Arginines crowd this site on a PIN domain-containing protein from Actinomycetes, and among them lie exposed leucines and a tryptophan. The chemical problem for a binder is to cover the greasy side chains while leaving their positively charged neighbours in reach of water or a polar partner. The candidate here is a minibinder of 87 residues with three helices.

Target sequence: MNRPVVYDTGTLIAAGRAQRTVWHRHRGYLLAGTVPRVPAAAVVEAWRVRVAKSRLSLLLRGCQVVPLDHAMAREVGELLERAGTADPVDAAVVVLAARLRAVVPTSNEDGLRRLLVRLGPAGATVTVVPA

Starting binder sequence: NEEYLELYQPTLAEFKQIMAADAGEAAEADAAAAAEEGEGAVPAEDRMTAAEMDRLVEMMAIIRMPLEYMPPEERQEFFREALKPFQ

Here is the predicted structure of the unmutated complex.
């Protein structure tokens, strides 16, 4: 069975900028039958950046956008409290990835790993890989 | 399955419309990104070409409905057959 995949904001922005490595990776997941998950908060951040909205829309049609429900919002808030100064969208990525025991391709490995440490044992189930 | 193939043309038309409706803004965003230096910049040689993007759009139109509705265990066989031209 394929491991779940979670995209962060940086992956969405790179896709909007037509970065070939991100699109080749996305193609590979789709060919394997994997539907990447995207926290809705990451879409908020990527959508306000100047990128081609068409490419971002196309990428997202191959993803499952996950809404921020009340339970997840509380988990994200608790993580941010433990982490001190941290990006709320990165925290949402980490919480979602821990729920799914996912792989997270990212250009911000150190930032996500610091949050995973603060998440405790659930964070150890997440694999962070270079974008 | 044949029912997924009947959805291919409407899905392809939708994806092409998304790309076409944004073409001018996408070109401006690409030009702005090419002029930027520093973190997050994507050099022109590292960007998907229009032809690469068109081919990806065709692939995504084939698989869009199976990804959304087909059980995961059935997807691999369908993709193996339907995506042979993209291998």
């Amino acid at each position: 069975m394929n491991r779940p995949v979670v995209y962060d904001t940086g992956t969405l922005i790179a896709a909007g900028r037509a970065q070939r490595t991100v699109w080749h990776r996305h193609r590979g997941y789709l060919l394997a039958g994997t539907v990447p998950r995207v926290p809705a908060a990451a879409v908020v951040e990527a959508w306000r950046v100047r990128v081609a909205k068409s490419r971002l829309s196309l990428l997202l049609r191959g993803c499952q956008v996950v809404p921020l429900d009340h339970a997840m919002a509380r988990e994200v808030g608790e993580l941010l409290e433990r982490a001190g100064t941290a990006d709320p969208v990165d925290a949402a990525v980490v919480v979602l990835a821990a729920r799914l025991r996912a792989v997270v391709p990212t250009s911000n490995e150190d930032g996500l790993r610091r949050l995973l440490v603060r998440l405790g044992p659930a964070g150890a189930t997440v694999t962070v890989v270079p974008a | 399955n044949e029912e997924y193939l009947e959805l291919y043309q409407p899905t392809l038309a939708e994806f092409k419309q998304i790309m076409a409706a944004d073409a001018g803004e996408a070109a401006e965003a690409d030009a702005a990104a090419a002029a930027e230096e520093g973190e997050g910049a994507v050099p022109a040689e590292d960007r998907m070409t229009a032809a690469e993007m068109d081919r990806l759009v065709e692939m995504m139109a084939i698989i869009r409905m199976p990804l959304e509705y087909m059980p995961p265990e059935e997807r691999q066989e369908f993709f193996r057959e339907a995506l042979k031209p993209f291998q």

All structures here are computed, and each change in binding is a model's estimate rather than a measurement. At the outset, binder helix 1 lies along the target from R50 to R61, the following loop follows target R17 to R20, and helices 2 and 3 cover target W23, L30 and L31. Each mutant is made from the best design so far, initially this one.

The binder substitution E25→D is predicted to be neutral. Neither glutamate nor the shorter aspartate holds a lasting contact with the target from this helix 1 position, and the charge stays the same. The substitution is not kept.

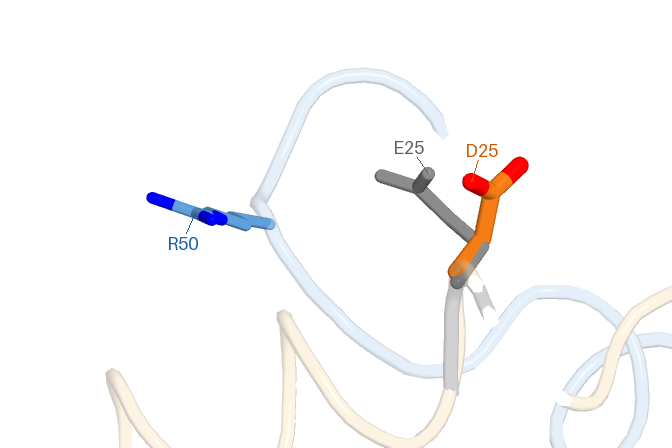
Binder E25→D is shown with target R50, with the old side chain in gray, the new one in orange and the target in blue. Here and below, any dashes link polar atoms that lie close in one sampled model; only those that persist from model to model count as bonds in the text.

With E52→D, in helix 2, predicted binding is unchanged, and the starting design stays. Glutamate forms a salt bridge with target R20, which aspartate, one methylene shorter, no longer makes. The direct bridge therefore seems dispensable, at least while a negative charge remains nearby.

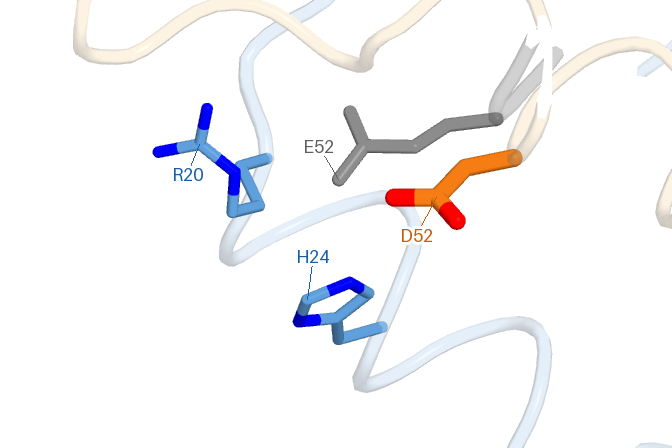
Binder E52→D is shown with target R20 and H24.

The mutant E28→A/D46→G/E52→P is predicted to bind far worse and is discarded. Originally, binder E28 in helix 1 pairs with target R50, while the loop backbone at D46 and the side chain of E52 both hold target R20. The mutant cannot be placed reliably on the target, so its contacts are unknown. Glycine may loosen the loop, proline may disturb helix 2, and every substitution removes a negative charge, but their effects cannot be separated.

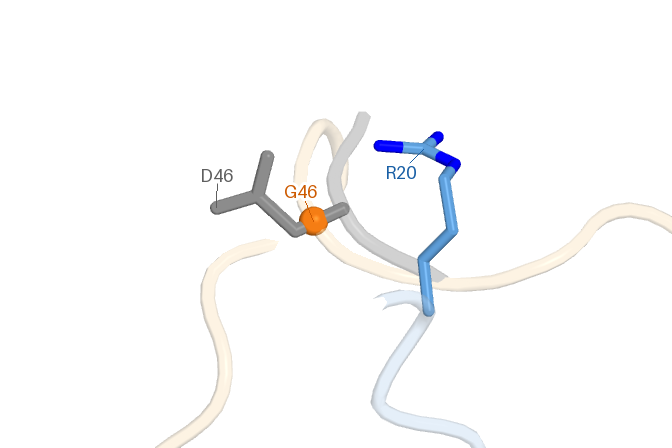
Binder D46→G is shown with target R20.

A26→V/L56→W/I63→F is expected to hurt binding. In helix 1, valine settles against target A52, which alanine only grazed. In helix 2, tryptophan keeps the leucine's contacts with target W23 and R27 and adds H26, while phenylalanine stays on target L30. Binder M59, however, loses L30. The larger side chains may crowd the interface, although none can be blamed individually, and all are dropped.

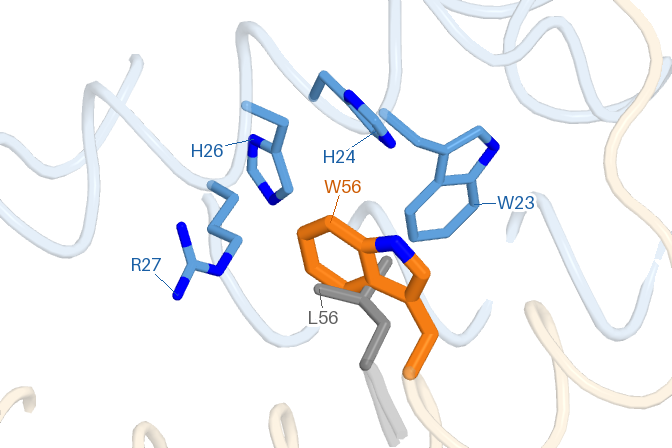
Binder L56→W is shown with target W23, H24, H26 and R27.

Predicted binding is reduced for F15→D/A26→L/Q87→D, which is set aside. Binder F15, in helix 1, rests on target L58 and R61; aspartate still touches L58 and forms a salt bridge with R61. Binder L26 meets target A52, and the terminal D87 loses the glutamine's faint contact with target R27 and L31. A new salt bridge may be poor compensation for an aromatic ring covering leucine, though this mutant does not isolate that exchange.

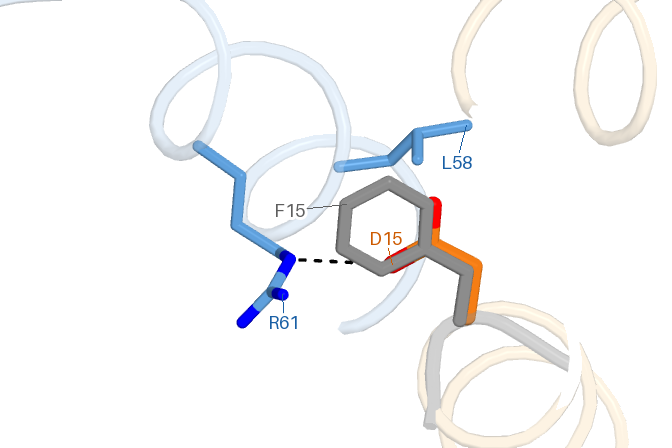
Binder F15→D is shown with target L58 and R61.

M60→K is predicted to be deleterious. This helix 2 methionine lies against target L30 and L58, and lysine retains both while adding a hydrogen bond to target H26. The likely cost is placing a positive charge among leucines on an already positive surface. Methionine stays.

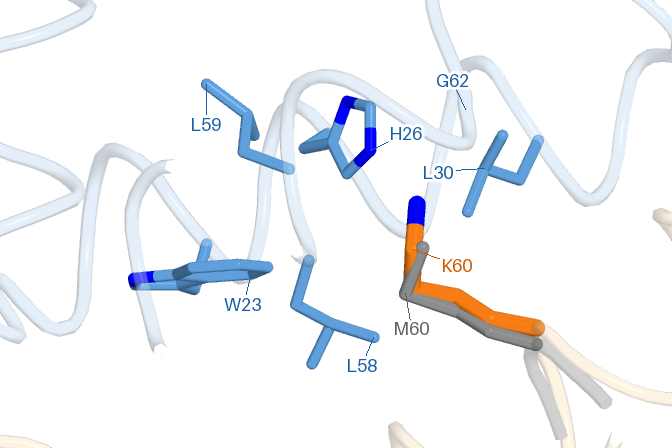
Binder M60→K is shown with target W23, H26, L30, L58, L59 and G62.

E25→A leaves predicted binding about the same and is not adopted. Like the acidic side chains at this position, alanine has no stable target partner. The salt bridge from binder E28 to target R50 disappears, which suggests that it contributes little.

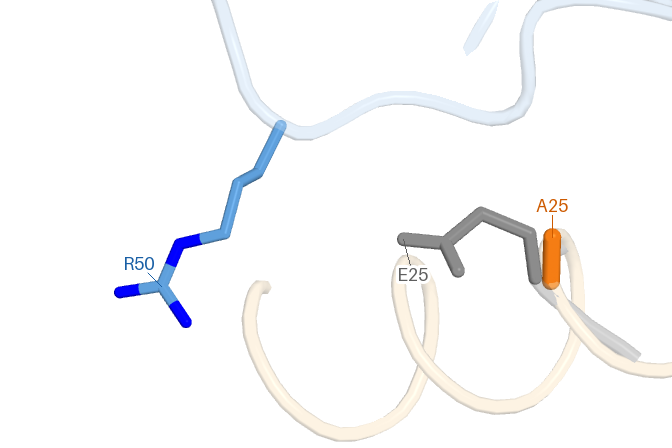
Binder E25→A is shown with target R50.

In helix 3, L83→V is expected to make little difference. Both side chains lean on target L31, so a smaller hydrophobic residue appears sufficient, even though binder M59 slips off target L30. Leucine is retained.

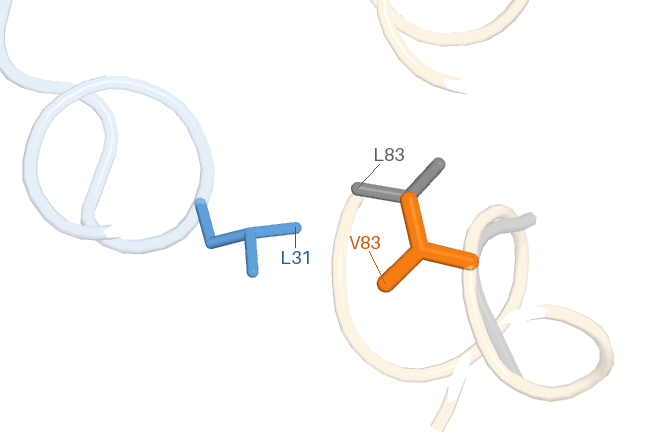
Binder L83→V is shown with target L31.

I63→Q is predicted to impair binding and is not carried forward. Glutamine still touches target L30, as isoleucine does, but a polar amide is probably a poorer cover for leucine. Helix 3 also loses contacts, including those of binder F79 with target L30 and L31.

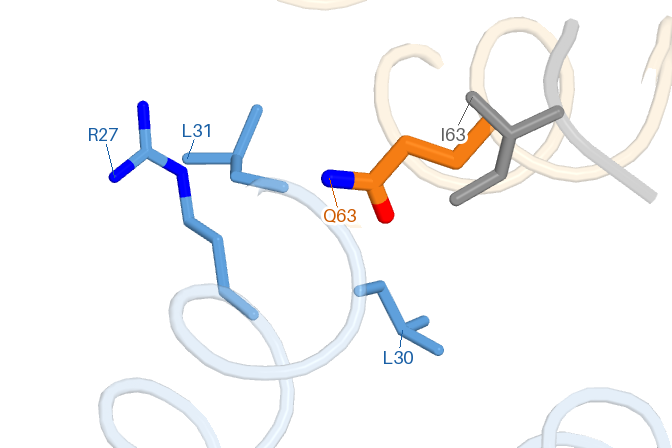
Binder I63→Q is shown with target R27, L30 and L31.

The M19→S mutant is predicted to bind worse. Methionine reaches from helix 1 to target S54, whereas the short serine makes no persistent contact. Further along the helix, binder E28 and A29 let go of target R50. The long nonpolar side chain may help seat this helix, and it stays.

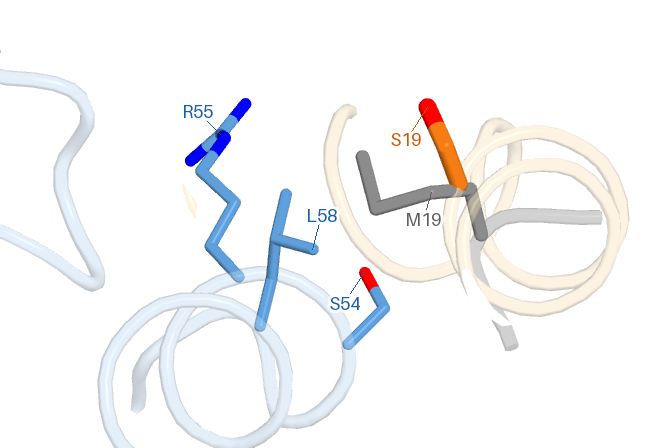
Binder M19→S is shown with target S54, R55 and L58.

With M59→Y, predicted binding is reduced. Methionine in helix 2 spans target R27, L30 and L31, but tyrosine touches only R27, and neighbouring binder L56 loses its own contact with that arginine. A bulky, rigid ring may fit less well than a flexible chain. The substitution is dropped.

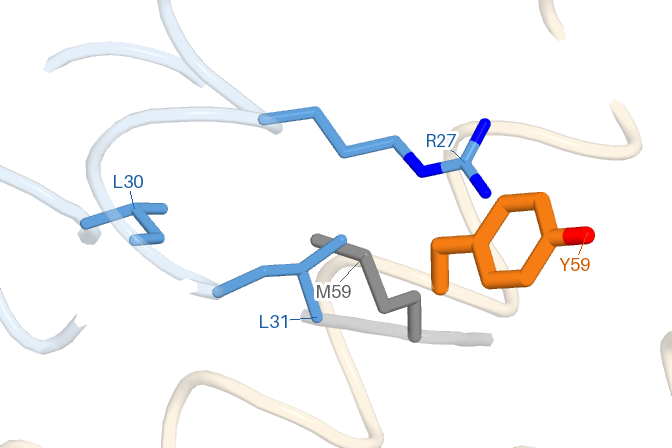
Binder M59→Y is shown with target R27, L30 and L31.

A33→E/R75→Q/Q87→K is predicted to be neutral. In helix 1, glutamate turns a marginal contact with target R17 into a salt bridge. In helix 3, glutamine gives up the arginine's hydrogen bond to the backbone of target G33 and only brushes V35. The terminal lysine comes to rest on target L31. Gains and losses may cancel, or each may be minor; none of these substitutions is kept.

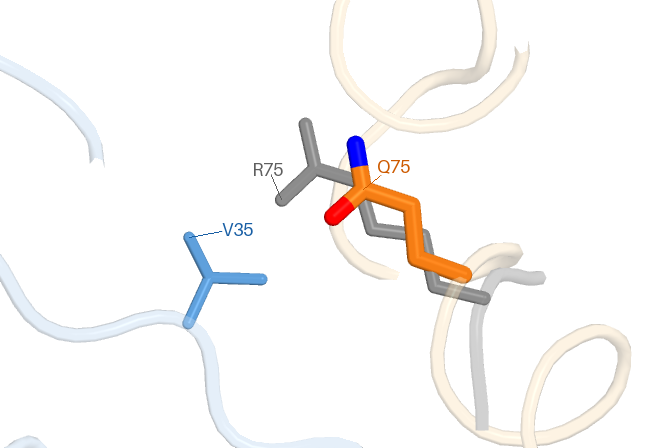
Binder R75→Q is shown with target V35, with the old binder overlaid on the new pose.

E52→Q is expected to hurt binding, so the starting design remains the best design so far. Glutamine is about the size of glutamate but uncharged, and the salt bridge with target R20 dwindles to a glancing contact. Since aspartate loses the bridge without a penalty, the negative charge probably matters more than the exact pairing.

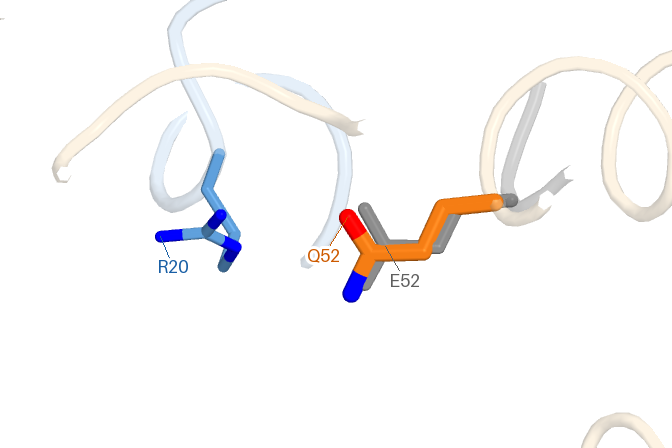
Binder E52→Q is shown with target R20.

M48→V is predicted to improve binding, and this mutant becomes the best design so far. The loop residue keeps its backbone hydrogen bond with target A18 and its packing against A18 and W23, but leaves R20. Binder E52 gains a hydrogen bond to target H24, while helix 3 loses contacts with target L30 and L31 and its hydrogen bond to G33. Valine branches close to the backbone and may steady the loop, though the contacts alone do not establish a cause.

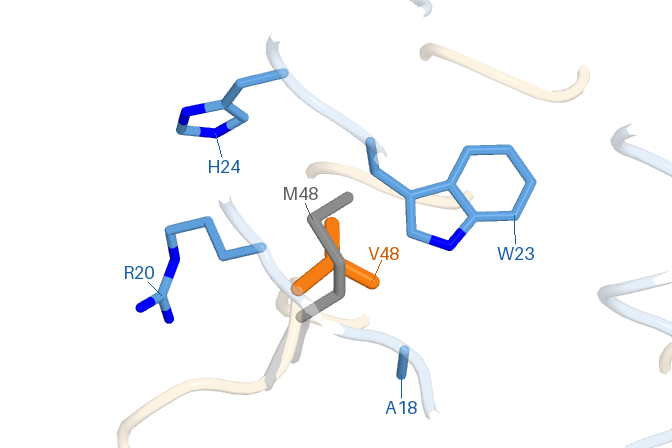
Binder M48→V is shown with target A18, R20, W23 and H24.

Added to the V48 design, E6→R/M59→Q/E68→D is predicted to be beneficial, and all three substitutions are carried forward. Binder positions 6, in helix 1, and 68, in helix 2, have no lasting target contact before or after. At position 59, methionine's packing against target R27 and L31 gives way to a glutamine that both lies against R27 and hydrogen-bonds to it. Unlike tyrosine, glutamine offers a polar group on a slender, flexible chain. That is a plausible source of the gain, but indirect effects of the other substitutions cannot be excluded.

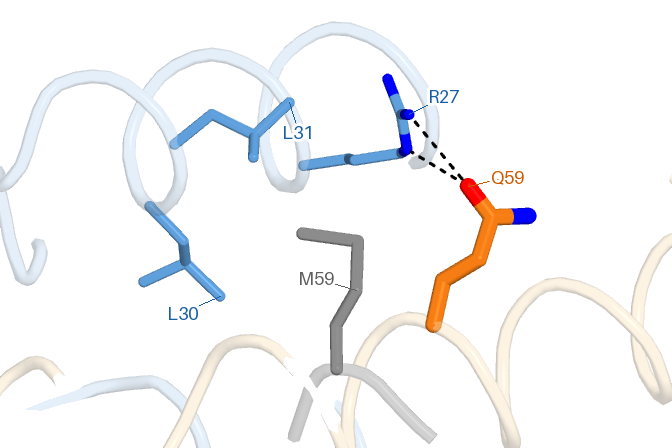
Binder M59→Q is shown with target R27, L30 and L31.

A33→Q leaves predicted binding unchanged relative to the best design so far. Glutamine lies against target R17, which alanine scarcely reaches, but the added contact brings no evident benefit. Alanine stays.

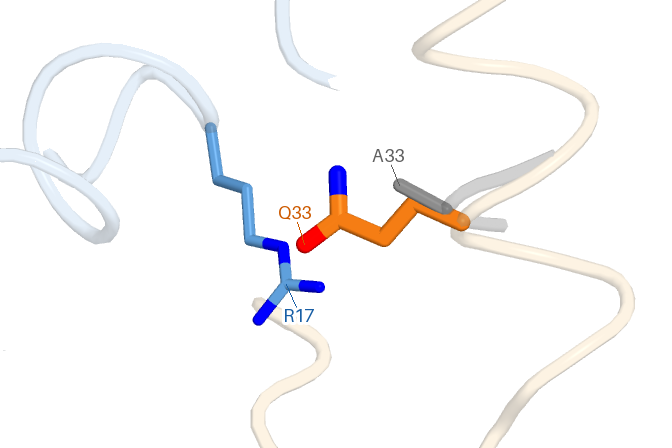
Binder A33→Q is shown with target R17.

The best design overall carries E6→R/M48→V/M59→Q/E68→D. It is predicted to bind far better than the starting design, and its interface is modelled with confidence.

Final binder sequence: NEEYLRLYQPTLAEFKQIMAADAGEAAEADAAAAAEEGEGAVPAEDRVTAAEMDRLVEQMAIIRMPLDYMPPEERQEFFREALKPFQ

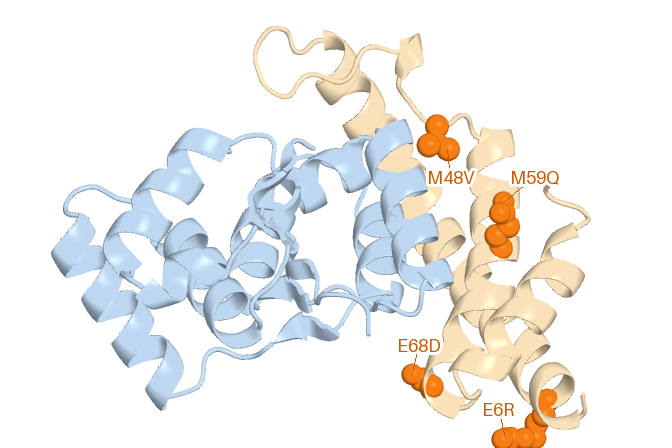
The final complex is shown with the target in pale blue, the binder in pale orange and the side chains of E6→R/M48→V/M59→Q/E68→D as orange spheres.

For this target, the predictions favor nonpolar cover over the leucines and tryptophan, with polar partners for the surrounding arginines. In helix 1, binder F15, I18 and M19 supply sizeable hydrophobic side chains around target S54 and L58. Acidic binder residues E14 and D30 pair with target R61 and R55, and binder D22 accepts hydrogen bonds from the backbone of target K53 and S54, although no mutant tests these acids. The binder loop holds target R17, A18 and R20 through backbone hydrogen bonds, with compact valine preferred to methionine at position 48.

In helix 2, the predictions favor a negative charge at position 52, near target R20. Binder M53 and L56 cover target W23, and binder I63 and L67 cover target L30, all with aliphatic side chains. Methionine is preferred to lysine at 60, and glutamine at 59 suits target R27, at least in the combination tried.

The predictions argue against neutralizing binder position 52, shortening 19 to serine, introducing lysine at 60 or glutamine at 63, and placing tyrosine at 59. Less certainly, because the evidence comes from combined substitutions, they disfavor larger aromatics at 56 and 63, aspartate at 15, and glycine or proline in the segment that holds target R20. An extra salt bridge or hydrogen bond does not by itself improve predicted binding, especially when it puts a charge against the target's leucines.